Interviewer: What is the target, and where does the binder sit?

Designer: It is an archaeal HEPN domain-containing protein, possibly just one domain of it. A 91-residue minibinder covers a site made of a helical surface, a short strand and nearby loops. All structures and binding effects here are computed predictions, not laboratory measurements.

Interviewer: The target sequence is: MNLNYKKIAIAFLKEAYQDFEAVDILIEHEVFNLSIYHAQQAVEKLLKSCLAIEGEVGIFKHEIFPYFKRVFESKLDQNSLDKLEECVSVLEEEWAKPRYPGWDEIDDTVWTPSEAYTKEDALDRKKRMKKVFEILIEMLKSHYEIEIPQ

The starting binder is: NNLTPEEQELKNLLTQMRVVHQAVERLKAAGILHRVDAIELVVRDRGRIMDVRVEFMNGTILEFEIDLEGLTDSQTAAIIVEGIKEHLRAN

Computed backbone of the complex, before any changes:
Amino acid sequence: MNLNYKKIAIAFLKEAYQDFEAVDILIEHEVFNLSIYHAQQAVEKLLKSCLAIEGEVGIFKHEIFPYFKRVFESKLDQNSLDKLEECVSVLEEEWAKPRYPGWDEIDDTVWTPSEAYTKEDALDRKKRMKKVFEILIEMLKSHYEIEIPQ
Amino acid sequence: NNLTPEEQELKNLLTQMRVVHQAVERLKAAGILHRVDAIELVVRDRGRIMDVRVEFMNGTILEFEIDLEGLTDSQTAAIIVEGIKEHLRAN
């Protein structure tokens, strides 16, 4: 394993954990839309951490999870890949919507994220984030001998 | 320049990472990210040259290189985004 790839992967992992830990803080303060945004960010950075360890740095892909799956399918069983796909697909839609007002086509009104997202939404996205971390942290430990921050 | 080859590689990789991130953010702000399928950046020649490859959703490809001397990451990302805009206008 390339030591520079490992350094970059650890840096992403540290940042992913910062977002991960912000989720509960924001739920405690009833800021559910921003909690969901940080759950999305934590997962995105964790995926980038995994990709960096395989040397995939300086790359953008329109659909990141199909690419991730091709890179890591030999290191994850099918049940884990299916669960990752389920959780990641739900979270990928949460980078913009939790932060920006929008148009409600049913009511023909302005929709605001802070009024629209519920605690139940935030707990669901937290659960999905935690499942992604469980699977991928285990992969990093067992296949790449990465030291987990904290 | 006193960097070891390993230190130079790390610096190059970090440059690739920061620049692709900034290019993507600029494309999002311009409302055109959805037209881009992939961007790959590779820094070489002791950090002086960046190879840019962009694949578009319409199946076309843009390739060019950037001389990084004297450029910030933001300026480099702006060059990439301008290249993308020019490609989209022509194709």
């Amino acid at each position: 394993m390339n030591l520079n790839y490992k350094k970059i992967a650890i840096a992403f992992l540290k940042e992913a954990y910062q977002d991960f830990e912000a989720v509960d803080i924001l739920i405690e303060h009833e800021v559910f839309n921003l909690s969901i945004y940080h759950a999305q960010q934590a997962v995105e950075k964790l995926l980038k951490s995994c990709l960096a360890i395989e040397g995939e740095v300086g790359i953008f892909k329109h659909e990141i999870f199909p690419y991730f799956k091709r890179v890591f399918e030999s290191k994850l069983d099918q049940n884990s890949l299916d669960k990752l796909e389920e959780c990641v697909s739900v979270l990928e839609e949460e980078w913009a919507k939790p932060r920006y007002p929008g148009w409600d086509e049913i009511d023909d009104t302005v929709w605001t994220p802070s009024e629209a997202y519920t605690k139940e939404d935030a707990l669901d996205r937290k659960k999905r984030m935690k499942k992604v971390f469980e699977i991928l942290i285990e992969m990093l430990k067992s296949h790449y001998e990465i030291e987990i921050p904290q | 320049n006193n960097l070891t080859p390993e230190e130079q590689e790390l610096k190059n990789l970090l440059t690739q990472m920061r620049v692709v991130h900034q290019a993507v953010e600029r494309l999002k702000a311009a409302g055109i990210l959805h037209r881009v399928d992939a961007i790959e950046l590779v820094v070489r020649d002791r950090g002086r040259i960046m190879d840019v490859r962009v694949e578009f959703m319409n199946g076309t490809i843009l390739e060019f290189e950037i001389d990084l001397e004297g450029l910030t990451d933001s300026q480099t990302a702006a060059i990439i985004v301008e290249g993308i805009k020019e490609h989209l206008r022509a194709n």

Consider L14P, in the binder's first helix. Does it raise, lower or preserve binding?

Designer: It lowers predicted binding sharply. L14 only grazes the target's I8, yet with proline there is no reliable bound arrangement. Proline lacks the backbone NH that a helix needs for hydrogen bonding, so it probably distorts the helix that presents much of the interface.

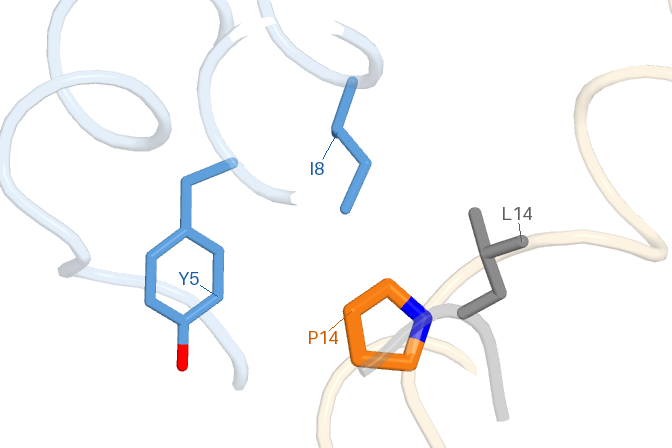
L14P near target Y5 and I8, with the old side chain in gray, the new one in orange and target residues in blue. The close-ups each come from a single predicted structure, whose polar contacts are dashed; the discussion ignores those that don't recur across predictions.

Interviewer: Is it true that D37Y, in the binder's first strand, would leave binding unaffected?

Designer: Yes, predicted binding is essentially unaffected. Aspartate and tyrosine make the same backbone hydrogen bond with the target's H62, which needs no particular side chain. A salt bridge appears between binder E40 and target K61 without evident benefit, and the parent sequence stays as it is.

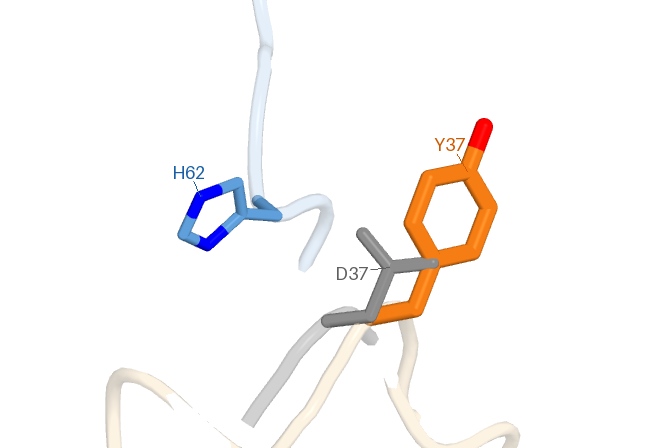
D37Y beside target H62.

Interviewer: Does E40F, on the same strand, cost us anything?

Designer: No, it gains predicted binding. Glutamate only brushes the target's G58 and I59, whereas phenylalanine rests against I59, plausibly a better partner for that nonpolar side chain. Binder D37 also gains a salt bridge to target K61, while binder M17 loses contact with target V57. This candidate becomes the parent sequence.

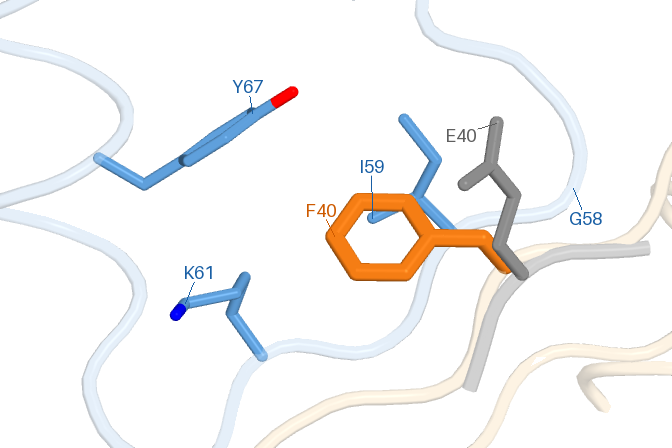
E40F with target G58, I59, K61 and Y67.

Interviewer: Briefly, what is the expected effect of L10F, in the first helix?

Designer: It is expected to have almost no effect. Leucine lies against the target's N4 and I8, and phenylalanine keeps both while reaching K7. Binder M17 and F40 add contacts, though L14 loses its contact with target I8. The ring seems to fit without offering an advantage, so leucine stays.

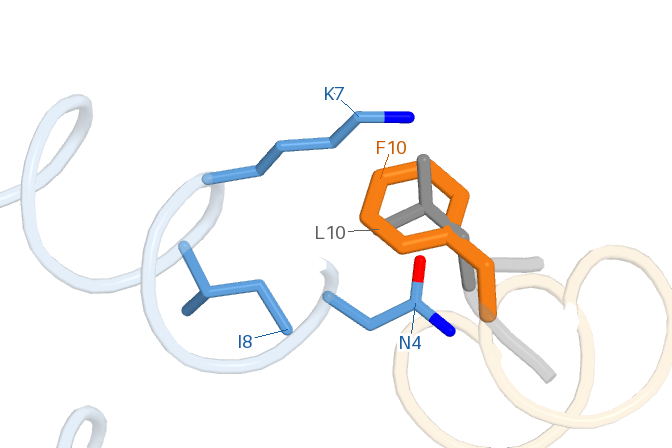
L10F alongside target N4, K7 and I8.

Interviewer: Does F40K weaken or strengthen the association?

Designer: Neither, in the prediction. Lysine leans on the target's I59 as phenylalanine does, although the bridge from binder D37 to target K61 and the contact of binder L14 with target I8 disappear. Lysine's long hydrocarbon stem may stand in for the ring, suggesting that covering I59 matters more than being aromatic. The parent sequence keeps F40.

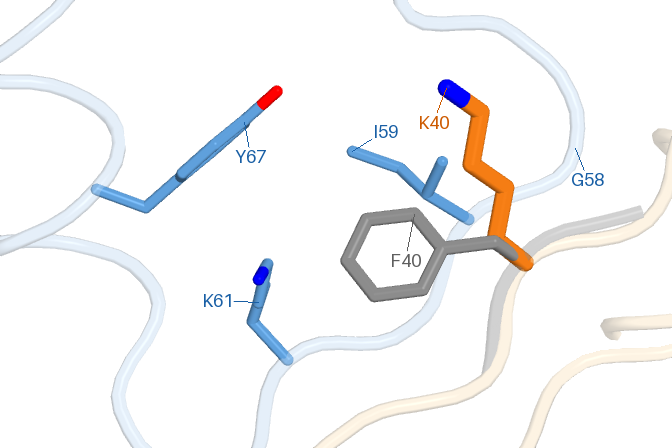
F40K with target G58, I59, K61 and Y67.

Interviewer: Consider L33I, in a binder loop. Does binding rise, fall or hold?

Designer: It is predicted to fall. Both side chains touch the target's F60. Binder L14 and D37 lose the same contacts as with F40K, where binding holds, so the contacts don't explain the drop. Isoleucine branches closer to the backbone and may suit this loop less well. L33 stays.

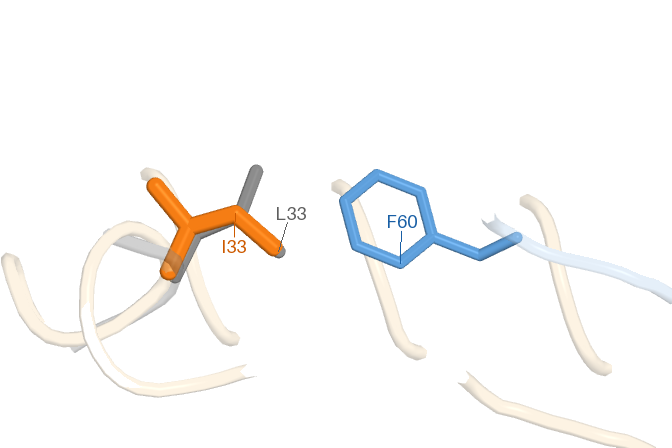
L33I next to target F60.

Interviewer: Would E9D, in the first helix, leave binding unaffected?

Designer: Yes, modelled binding is about the same. Glutamate hydrogen-bonds to the target's N2 and N4, while the shorter aspartate reaches only N4. The N2 bond may be dispensable, or its loss may be offset by added packing from binder M17 and F40. The change isn't carried forward.

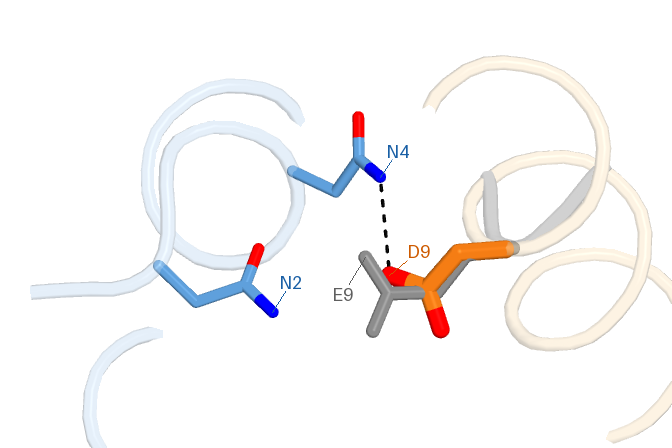
E9D with target N2 and N4.

Interviewer: Is there a cost to M17A, farther along that helix?

Designer: No, predicted binding improves. In the parent sequence, methionine sits against the target's F12. Alanine only skims F12, V57 and G58, and binder L14 loses its packing against target I8, so the contacts offer no clear reason for the gain. Perhaps methionine is awkward to accommodate here. This candidate, carrying E40F and M17A, becomes the parent sequence.

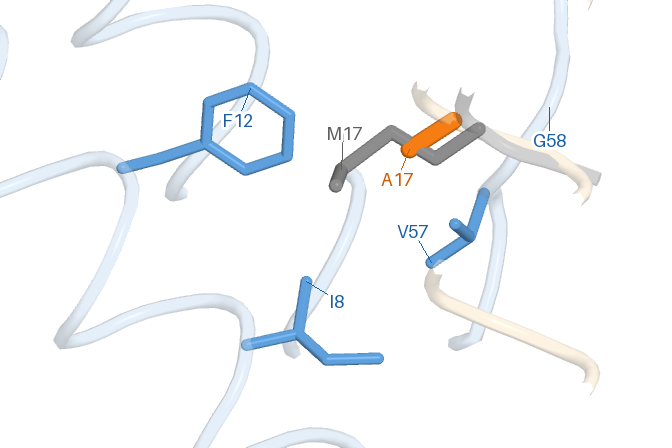
M17A among target I8, F12, V57 and G58.

Interviewer: What should we expect from D37E?

Designer: Essentially no effect on predicted binding. Glutamate retains the backbone bond with the target's H62 but, despite having the same charge, loses the salt bridge to K61. That suggests the bridge contributes little. D37 remains.

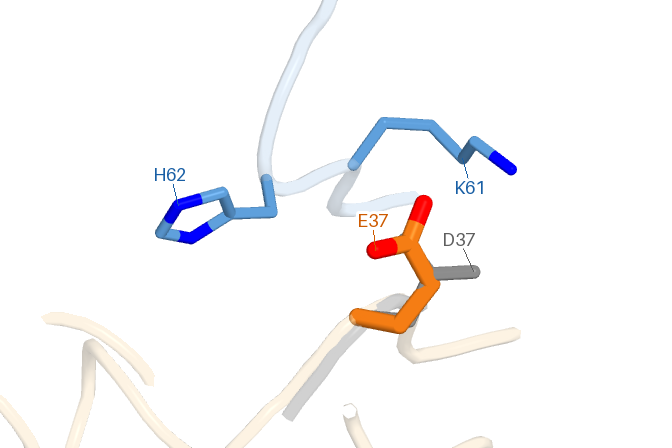
D37E beside target K61 and H62.

Interviewer: Does I39W, in the first strand, weaken or strengthen the association?

Designer: It weakens it greatly in the prediction. Isoleucine meets the target's F60 through both a backbone hydrogen bond and side-chain packing. With tryptophan, no dependable complex emerges. The bulky ring probably crowds F60 and disrupts the pairing of binder and target strands, so I39 stays.

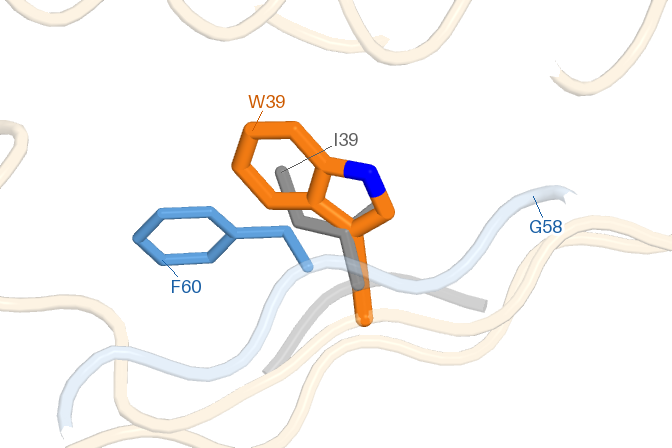
I39W near target G58 and F60.

Interviewer: Consider L13A, in the first helix. Does it raise, lower or preserve binding?

Designer: It lowers computed binding by a wide margin. Leucine nestles among the target's Y5, I8 and V57, whereas alanine scarcely reaches I8 and V57. Binder V20 also loses contact with target I59. A methyl group probably leaves this hydrophobic patch underfilled, and the change is dropped.

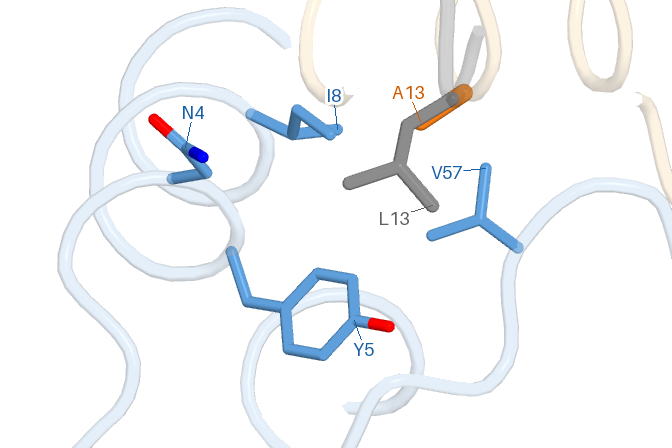
L13A among target N4, Y5, I8 and V57.

Interviewer: Is it true that L10D would make no difference?

Designer: No, binding is predicted to drop. Aspartate hydrogen-bonds to the target's N4 and forms a salt bridge with K7, as binder E6 now also does with K7. But leucine's packing against target I8 is gone, and binder E9 loses its bonds to target N2 and N4. Since leucine and phenylalanine both cover I8 and fare alike, the new polar contacts seem a poor trade for that cover. L10 stays.

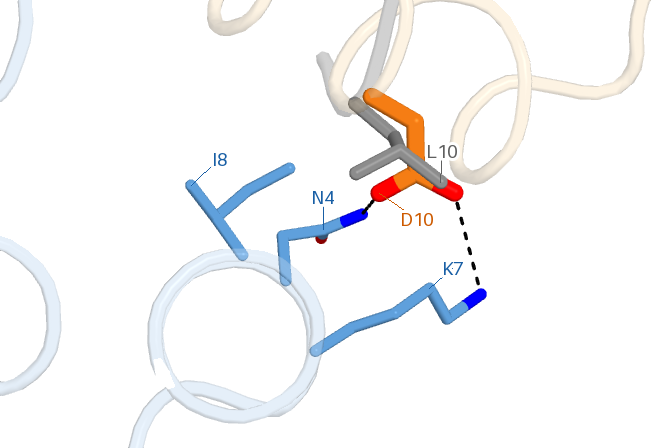
L10D alongside target N4, K7 and I8.

Interviewer: Does D37N cost us any binding?

Designer: No, predicted binding holds. Neutral asparagine gives up the salt bridge to the target's K61 and keeps the backbone bond with H62. Together with tyrosine and glutamate, it points to a position that works mainly through its backbone. The parent sequence is unchanged.

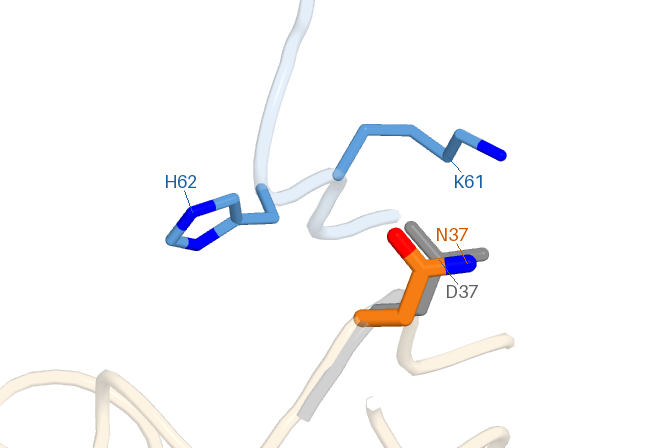
D37N beside target K61 and H62.

Interviewer: In short, what is the expected effect of A17E?

Designer: Little or none is expected. Where alanine makes only glancing contacts, glutamate lies against the target's F12, forms a salt bridge with K48 and hydrogen-bonds to the backbone of G58. These polar bonds, which methionine doesn't make, may just repay the cost of fitting a longer, charged side chain. A17 is retained.

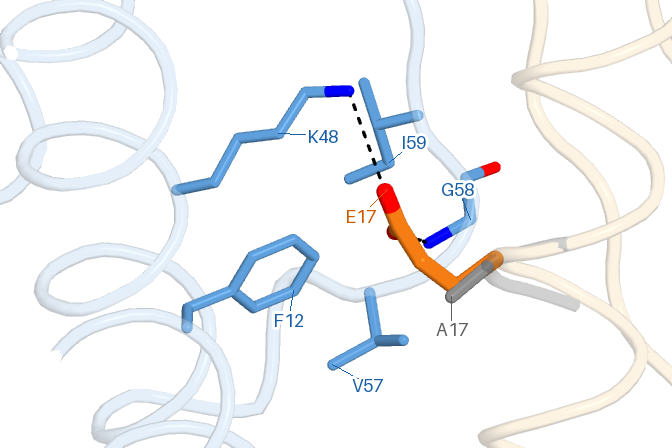
A17E with target F12, K48, V57, G58 and I59.

Interviewer: Does L13E weaken or strengthen the association?

Designer: It is predicted to weaken it severely. Leucine fits against the target's Y5, I8 and V57, but the glutamate candidate can't be placed on the target with any certainty. Burying a charge in that patch is likely to be costly. Taken with alanine, this suggests the position needs both bulk and nonpolar character.

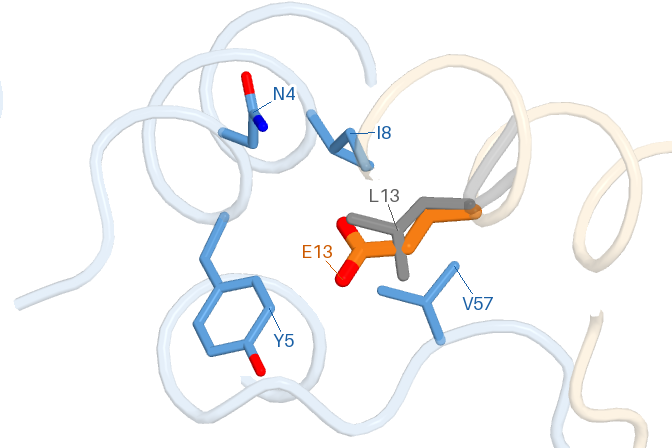
L13E, laid onto the parent sequence's pose, with target N4, Y5, I8 and V57.

Interviewer: Which design comes out best overall?

Designer: The one carrying E40F and M17A. Its predicted binding is far better than the starting binder's, and its interface is modelled with confidence.

Its sequence is: NNLTPEEQELKNLLTQARVVHQAVERLKAAGILHRVDAIFLVVRDRGRIMDVRVEFMNGTILEFEIDLEGLTDSQTAAIIVEGIKEHLRAN

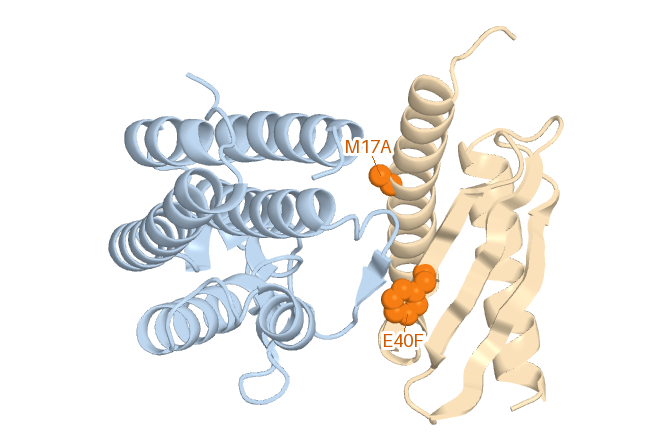
The final complex, with the target in pale blue, the binder in pale orange and the side chains changed by E40F and M17A as orange spheres.

Interviewer: What does this target want from a binder?

Designer: The predictions favor nonpolar packing from a helix, joined to backbone pairing along a strand. On the binder's helix, that means leucine at 13 against target Y5, I8 and V57, and leucine or phenylalanine at 10 over target I8. At 17, alanine is favored over methionine, with glutamate doing about as well as alanine.

On the strand, binder residues 37, 39 and 41 pair with the backbones of target H62, F60 and G58. Position 37 accepts varied side chains, while 40 favors one that can lie against target I59, such as phenylalanine or lysine. Around target F60, the preference is for isoleucine at 39 and leucine at 33.

The predictions argue against proline at 14, a small or acidic residue at 13, aspartate at 10, tryptophan at 39 and isoleucine at 33. They favor keeping the hydrophobic fit over trading it for extra salt bridges.